# Substitutions in a minibinder against a Vibrio DUF2170 protein

The target is a DUF2170 family protein from Vibrio.

Target sequence: MSLTEINAFLNQCEHDWSVETHGESLSITNADGLTAIMVKSDSQILIETLLFPVSTVIDQAEFDNAIMYEQKALPLSGVAKTVVDQQPYYCAFGALSSKSIYENIALEVEVLFQNVQTILHFSHDFLNVSSH

Starting minibinder: SFFERLAQRLIDYFAAEYGATVKMQVLPYVDKDGDEVALLFIVIKDENGEPTDILIHVNKKYYADGADEIVKKEVISAIVDDVIEQYEQ

Predicted structure:
Amino acid sequence: MSLTEINAFLNQCEHDWSVETHGESLSITNADGLTAIMVKSDSQILIETLLFPVSTVIDQAEFDNAIMYEQKALPLSGVAKTVVDQQPYYCAFGALSSKSIYENIALEVEVLFQNVQTILHFSHDFLNVSSH
Amino acid sequence: SFFERLAQRLIDYFAAEYGATVKMQVLPYVDKDGDEVALLFIVIKDENGEPTDILIHVNKKYYADGADEIVKKEVISAIVDDVIEQYEQ
């Protein structure tokens, strides 16, 4: 099962997603404008959405402790730190077996987008970001 | 969506008024008061291609009298001023 085949399946789902292939990854955007990046190896499909830089969190130790407790309640997703252009970011992610059926891949993407919104809801008061 | 339209208006404004190419990512959600909000990721590159990342919260309720009125110039200018202040820091 290739990224091209996954792209074709996800574009035809009822979820109204826009799916584009970018080299060795897929970019999946939902109707709300959230984007997930999917990469596939021989053993794993990893799907992730970048959230916000670590530097925007008022008290990183407090937030890391809080999210460590909260993320177990997120179905099929976790929260991690990753590095983008030498800067640490929080991301939401899901990991599947590379042998997953298409329906499970689509479910993971759907659940990840829901969990991103749950995580952002939880995170809102931890962020030092100008409001308008 | 409203936040995607707002993001596009900001992109167009920076291109027209500053000659700047700005990339934006929209992260919409509902806050604890039940309001529709978004975290806007804004990336501005300088003349050497060095990026500056700027994050702003936008609450739809302060702008949602009607779709076209929401993204008029006066609604945009407060956000633009903040982006410029953060960029210049």

All structures and binding effects described here were computed, not observed in experiments.

## Gln25Asp + Val30Ile + Lys72Ser

This mutant was predicted to be very harmful. On the binder's first strand, Gln25 had grazed the target's Thr35, while Asp25 found no steady partner. Ile30 kept the backbone hydrogen bond to the target's His121, and binder position 72 had no lasting contact either way. These small differences do not explain the loss.

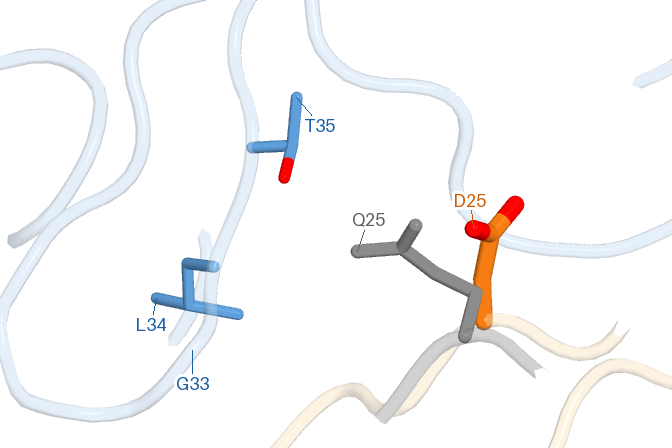
Gln25Asp near the target's Gly33, Leu34 and Thr35, with the old side chain gray, the new one orange and target residues blue. Throughout, dashed lines are the polar contacts of just the one model drawn; the description keeps to bonds found in a majority of the models.

## Pro28Ile + Tyr29Phe + Leu39Lys

By the model, this mutant was far less likely to bind, and it could not be placed reliably. The binder's Pro28 had rested on the target's Asp32 and Leu34. Binder Tyr29 had lain along a target helix and hydrogen-bonded to its His124, using a hydroxyl that phenylalanine lacks. Lysine brought a charge to where Leu39 had met the target's nonpolar Phe52 and Val129. Any of these changes could have mattered.

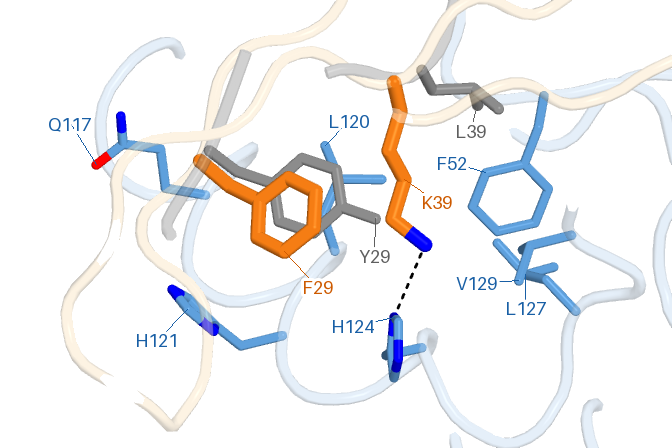
Tyr29Phe and Leu39Lys with the target's Phe52, Leu120, His124 and Val129.

## Tyr29Ala + Gln86Ile

This pair was predicted to be severely harmful, leaving the binding position uncertain. Alanine cannot cover the target's Gln117, Leu120, His121 and His124 as the binder's Tyr29 did. Binder Gln86 had only brushed the target's Ser130, so the lost ring is the likelier cause.

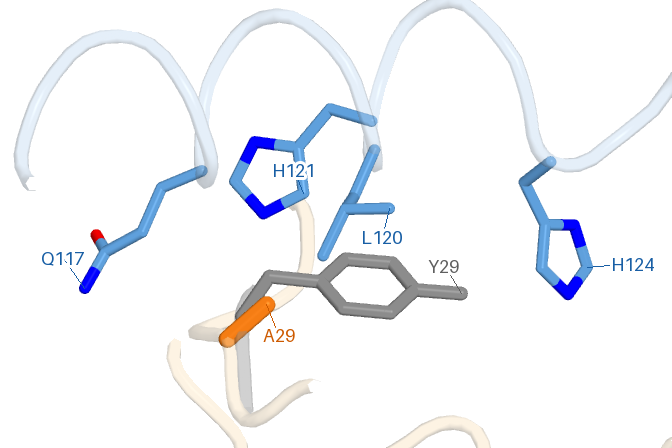
Tyr29Ala beside the target's Gln117, Leu120, His121 and His124.

## Tyr29Ile + Asp31Tyr + Val58Thr

The model rated this mutant much less likely to bind and settled on no dependable arrangement. Isoleucine kept binder position 29 hydrophobic but offered neither ring nor hydroxyl. Tyrosine added bulk where the binder's Asp31 had met the target's His124, while binder Val58 had hardly reached the target's His132.

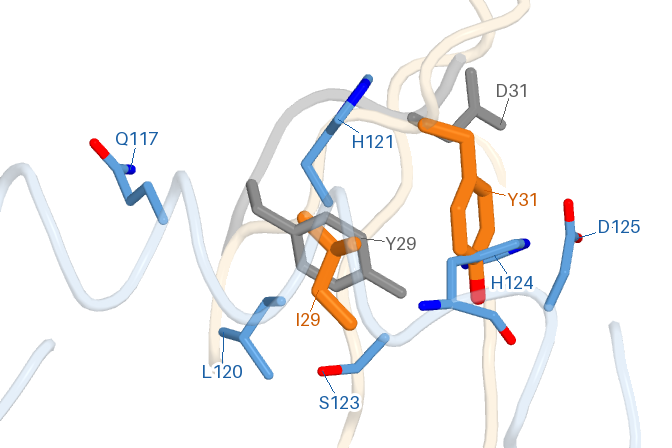
Tyr29Ile and Asp31Tyr, laid onto the earlier design's pose, near the target's His121 and His124.

## Leu27Trp + Gln86Met

These substitutions were also predicted to be very harmful, with no trustworthy placement. The binder's Leu27 had fitted among the target's Leu34, Leu51 and Leu120, where tryptophan may be too large. The simultaneous change at binder position 86, on the edge of the interface, leaves that unproven.

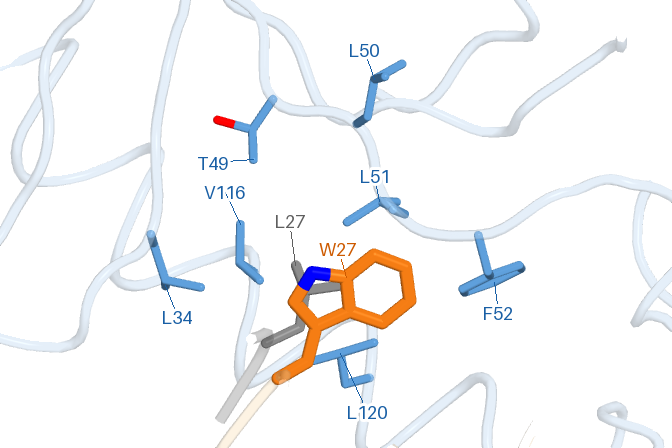
Leu27Trp among the target's Leu34, Leu51 and Leu120.

## Tyr29Asn + Leu55Phe + Ile79Ala

This mutant was less likely to bind, by the model, and adopted a different pose. The binder's Leu55 had touched the target's Phe52, Pro53, Thr56 and Val129, but Phe55 sat by Asp32, Leu34, Gln117 and Leu120. Binder Asn29 left the target helix, and Ala79 lost the isoleucine's contact with target His132. Altering several anchors at once probably made the original fit less favorable.

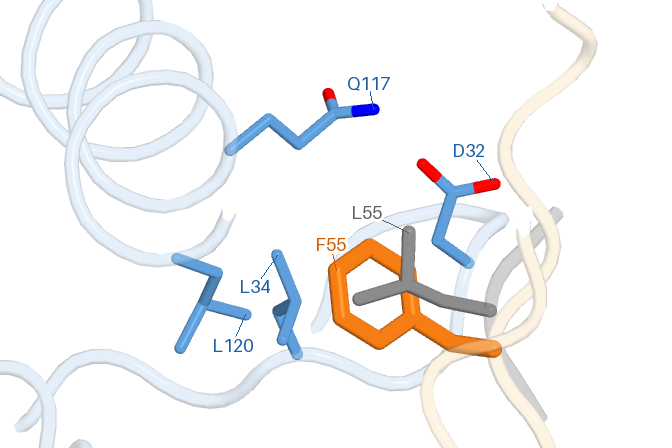
Leu55Phe, with the old binder laid onto the new pose, by the target's Asp32, Leu34, Gln117 and Leu120.

## Phe41Val + His57Val

This pair was predicted to be helpful and became the best design so far. On the binder's second strand, Phe41 had touched the target's Leu51, Phe52, Pro53 and Tyr89, whereas Val41 reached only Pro53. On the third strand, Val57 gave up the target's Ser131 but kept its contacts with His124 and Val129 and its backbone hydrogen bonds to Ser130 and His132.

Valine favors strands, so it may support this pairing of backbones, and smaller side chains may let the surfaces settle together. The binder's Asp53 also switched its hydrogen bond from the target's Tyr89 to Ser55. Neither valine can be credited alone.

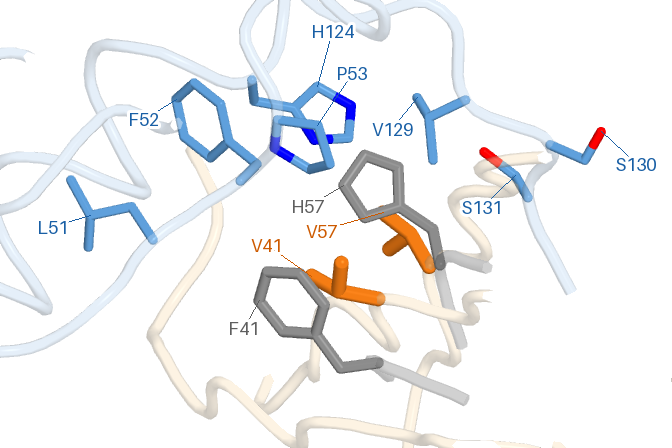
His57Val and Phe41Val with the target's Phe52, Pro53, His124 and Val129.

## Ser1Met + Glu4His + Asn59Tyr

Built on the two valines, this mutant was predicted to be harmless but no better, and was not kept. The binder's Tyr59 retained a backbone hydrogen bond to the target's His132, added a hydrogen bond to His124 and touched Ser131. Binder His4 met the target's Gly33 as glutamate had, while Met1 made no steady contact. Losses elsewhere, including the salt bridge from binder Lys45 to target Asp85, may have offset the gains.

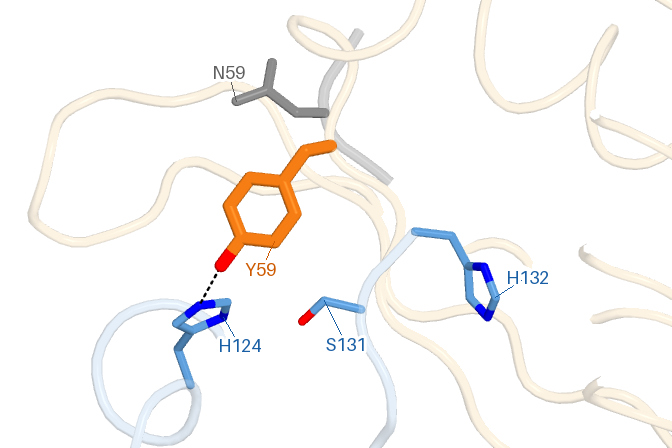
Asn59Tyr beside the target's His124, Ser131 and His132.

## Pro28Ser + Leu55Lys

The model judged this pair harmful. The binder's Ser28 lost proline's contacts with the target's Asp32 and Leu34. Lys55 preserved the backbone bond to the target's Ser130 and gained a hydrogen bond to Ser55, but no longer touched Leu127. The new polar contact may have been poor compensation for the lost nonpolar ones.

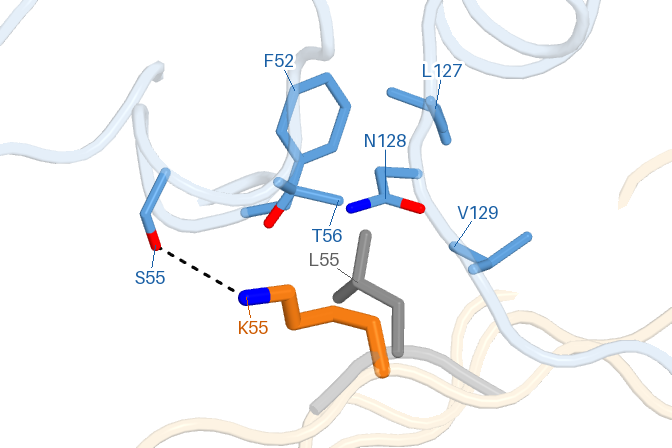
Leu55Lys near the target's Ser55, Thr56, Leu127 and Val129.

## Pro28Arg + Val58Asn

This mutant was far less likely to bind, by the model, and its pose shifted. The binder's Arg28 only skimmed the target's Asp32, Gln117 and Leu120, losing proline's contact with Leu34. A long, flexible side chain may be a poor replacement for that compact ring. Binder Asn58 made only glancing contacts, and asparagine generally suits strands less well than valine.

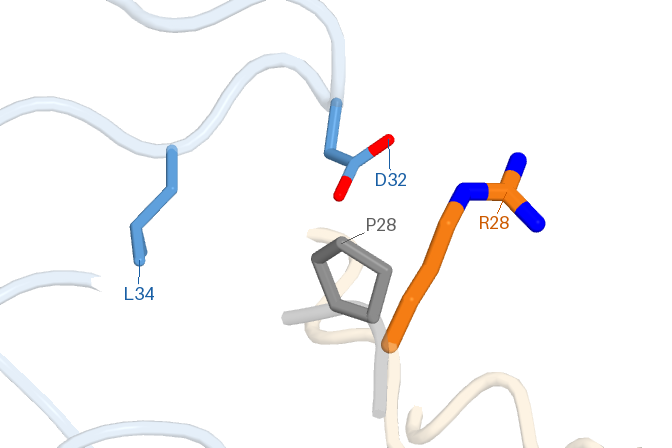
Pro28Arg beside the target's Asp32 and Leu34.

## Val30Glu + Leu39Ile + Ile56His

These substitutions were predicted to be strongly harmful. The binder's Glu30 kept its backbone bond to the target's His121, and His56 even added a hydrogen bond to His132 and a contact with Ser130. Ile39, however, only grazed the target's Leu127, which leucine had rested against. Shape may matter there, though the contacts hardly explain so large a drop.

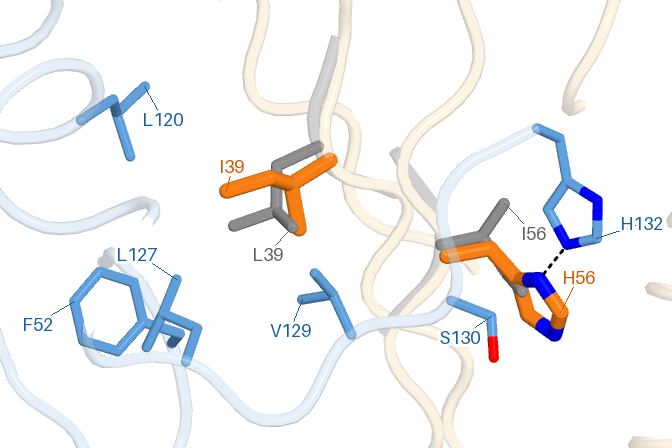
Ile56His and Leu39Ile with the target's Leu120, Leu127, Ser130 and His132.

## Asp31Phe + Leu39Val + Asp53Asn

Binding was predicted to be much less likely for this mutant, which had no reliable pose. Valine shortened the binder side chain that had reached the target's Leu127. Asparagine removed the charge from binder Asp53, which had hydrogen-bonded to the target's Ser55, and Phe31 put a large ring where aspartate had scarcely met the target's His121. Their effects cannot be separated.

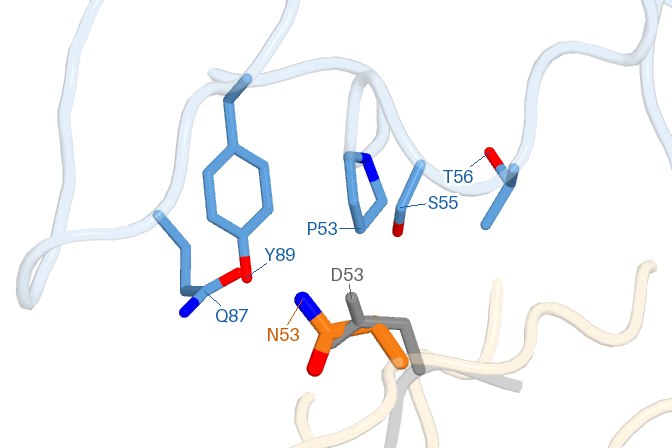
Asp53Asn near the target's Pro53, Ser55 and Gln87.

## Glu4Met + Leu27Gln + Asp35Asn

This mutant was more likely to bind, by the model, and became the best design so far. The binder's Gln27 kept leucine's contacts with the target's Leu51 and Leu120, added Leu34, and hydrogen-bonded to the backbone of Leu51. Glutamine seems suited to this spot, since its methylenes can lie against leucines while its amide reaches a strand's backbone.

Binder Met4 lost glutamate's contact with the target's Gly33, and position 35 had no steady partner before or after. Both changes removed a negative charge, however, and could have contributed.

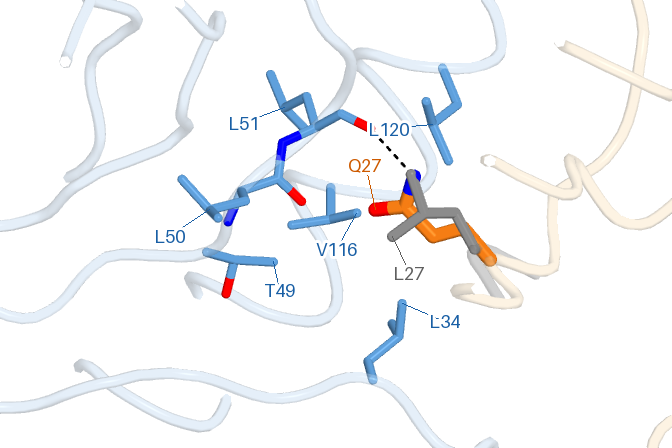
Leu27Gln with the target's Leu34, Leu51 and Leu120.

## Lys23Asn + Leu55Asn

Against the design carrying Gln27, this pair was predicted to be harmful. The binder's Asn23 lost lysine's salt bridge to the target's Asp85. Asn55 kept the backbone bond to the target's Ser130 and hydrogen-bonded to Thr56, but let go of Leu127, as lysine had at this position. Either loss could account for the result.

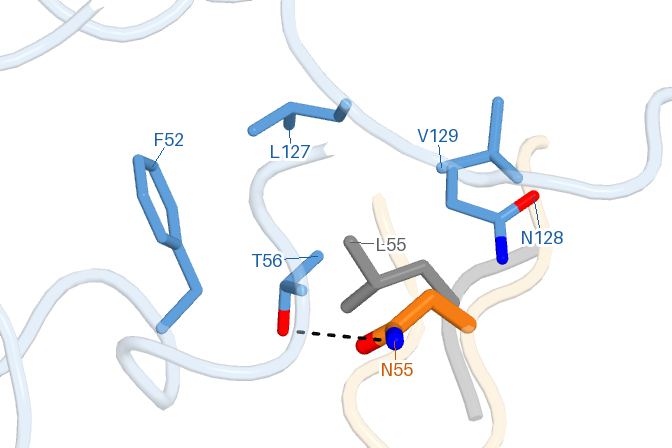
Leu55Asn near the target's Thr56, Leu127 and Val129.

## Val26Ser + Leu39Glu + Ile56Met

The model found this mutant far less likely to bind and could not position it with confidence. All three original binder residues had touched the target only lightly. Leu39 nevertheless faced the target's Phe52, Leu120, Leu127 and Val129, an oily setting for a charged glutamate. Replacing the strand-favoring Val26 and Ile56 may also have unsettled the binder's sheet.

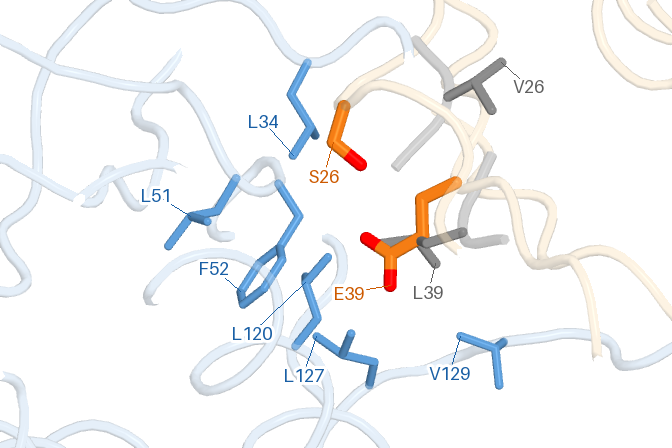
Leu39Glu and Val26Ser, laid onto the earlier design's pose, near the target's Leu34, Phe52, Leu120 and Leu127.

## Phe2Tyr + Gln27Leu

This pair was predicted to be very harmful. Returning binder position 27 to leucine preserved contact with the target's Leu51 and Leu120, but removed the Leu34 contact and the hydrogen bond to Leu51's backbone. Binder position 2 had no steady target contact with either ring. This strengthens the case for Gln27, although Tyr2 could have affected the binder's own fold.

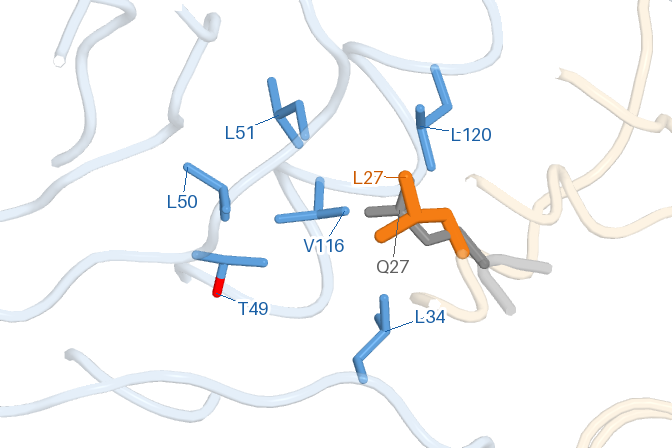
Gln27Leu among the target's Leu34, Leu51 and Leu120.

## Lys32Arg + Asp82Glu

Both substitutions preserved charge, yet the mutant was less likely to bind, by the model. The binder's Arg32 kept the salt bridge to the target's Asp125 but lost contact with His121. On the binder's second helix, Glu82 still hydrogen-bonded to the target's Ser130, but no longer to His132. Side-chain length and shape may matter here as well as charge.

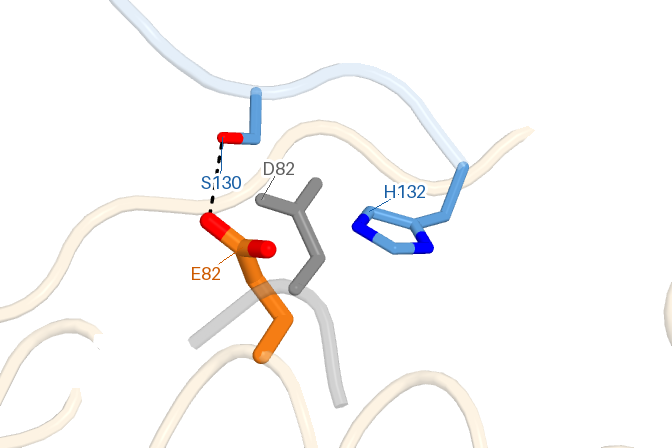
Asp82Glu beside the target's Ser130 and His132.

## What this target wants from a binder

The best design overall carried Glu4Met + Leu27Gln + Asp35Asn + Phe41Val + His57Val. It was predicted to be far more likely to bind than the start, with a confidently modelled interface.

Final sequence: SFFMRLAQRLIDYFAAEYGATVKMQVQPYVDKDGNEVALLVIVIKDENGEPTDILIVVNKKYYADGADEIVKKEVISAIVDDVIEQYEQ

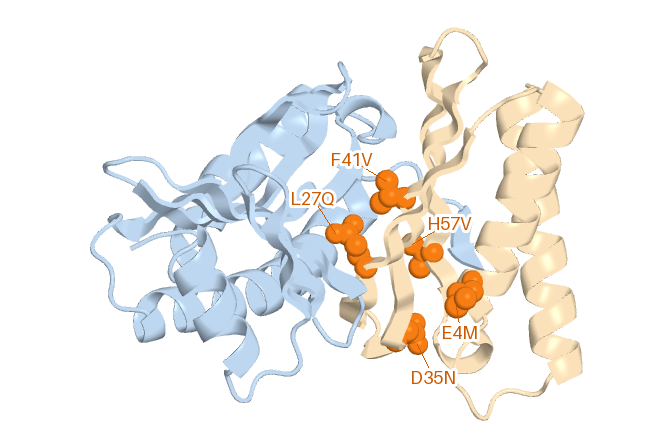
The final complex, with the target pale blue, the binder pale orange and side chains that differ from the start as orange spheres.

The predictions favor a binder whose third strand pairs with the target's end, through backbone hydrogen bonds from positions 55, 57 and 59 to target Ser130 and His132. Leucine suits binder position 55, against the target's Leu127 and Val129, and small, branched valines were favored together at 41 and 57.

On the binder's first strand, the model prefers a glutamine at 27 that reaches the backbone of target Leu51, a compact proline at 28 beside target Leu34, and a tyrosine at 29 lying along the target helix and bonding to His124. Around these, binder Lys23 and Lys45 pair with target Asp85, Lys32 with Asp125, Asp53 with Ser55 and Gln87, and Asp82 with Ser130 and His132.

The predictions argue against bulk at binder position 27, polar or charged residues at 55, and replacing Pro28, Tyr29 or Leu39, even with similar side chains. They also discourage trading nonpolar contact for an extra hydrogen bond. Because every mutant combined substitutions, these preferences remain inferences, best supported where several replacements pointed the same way.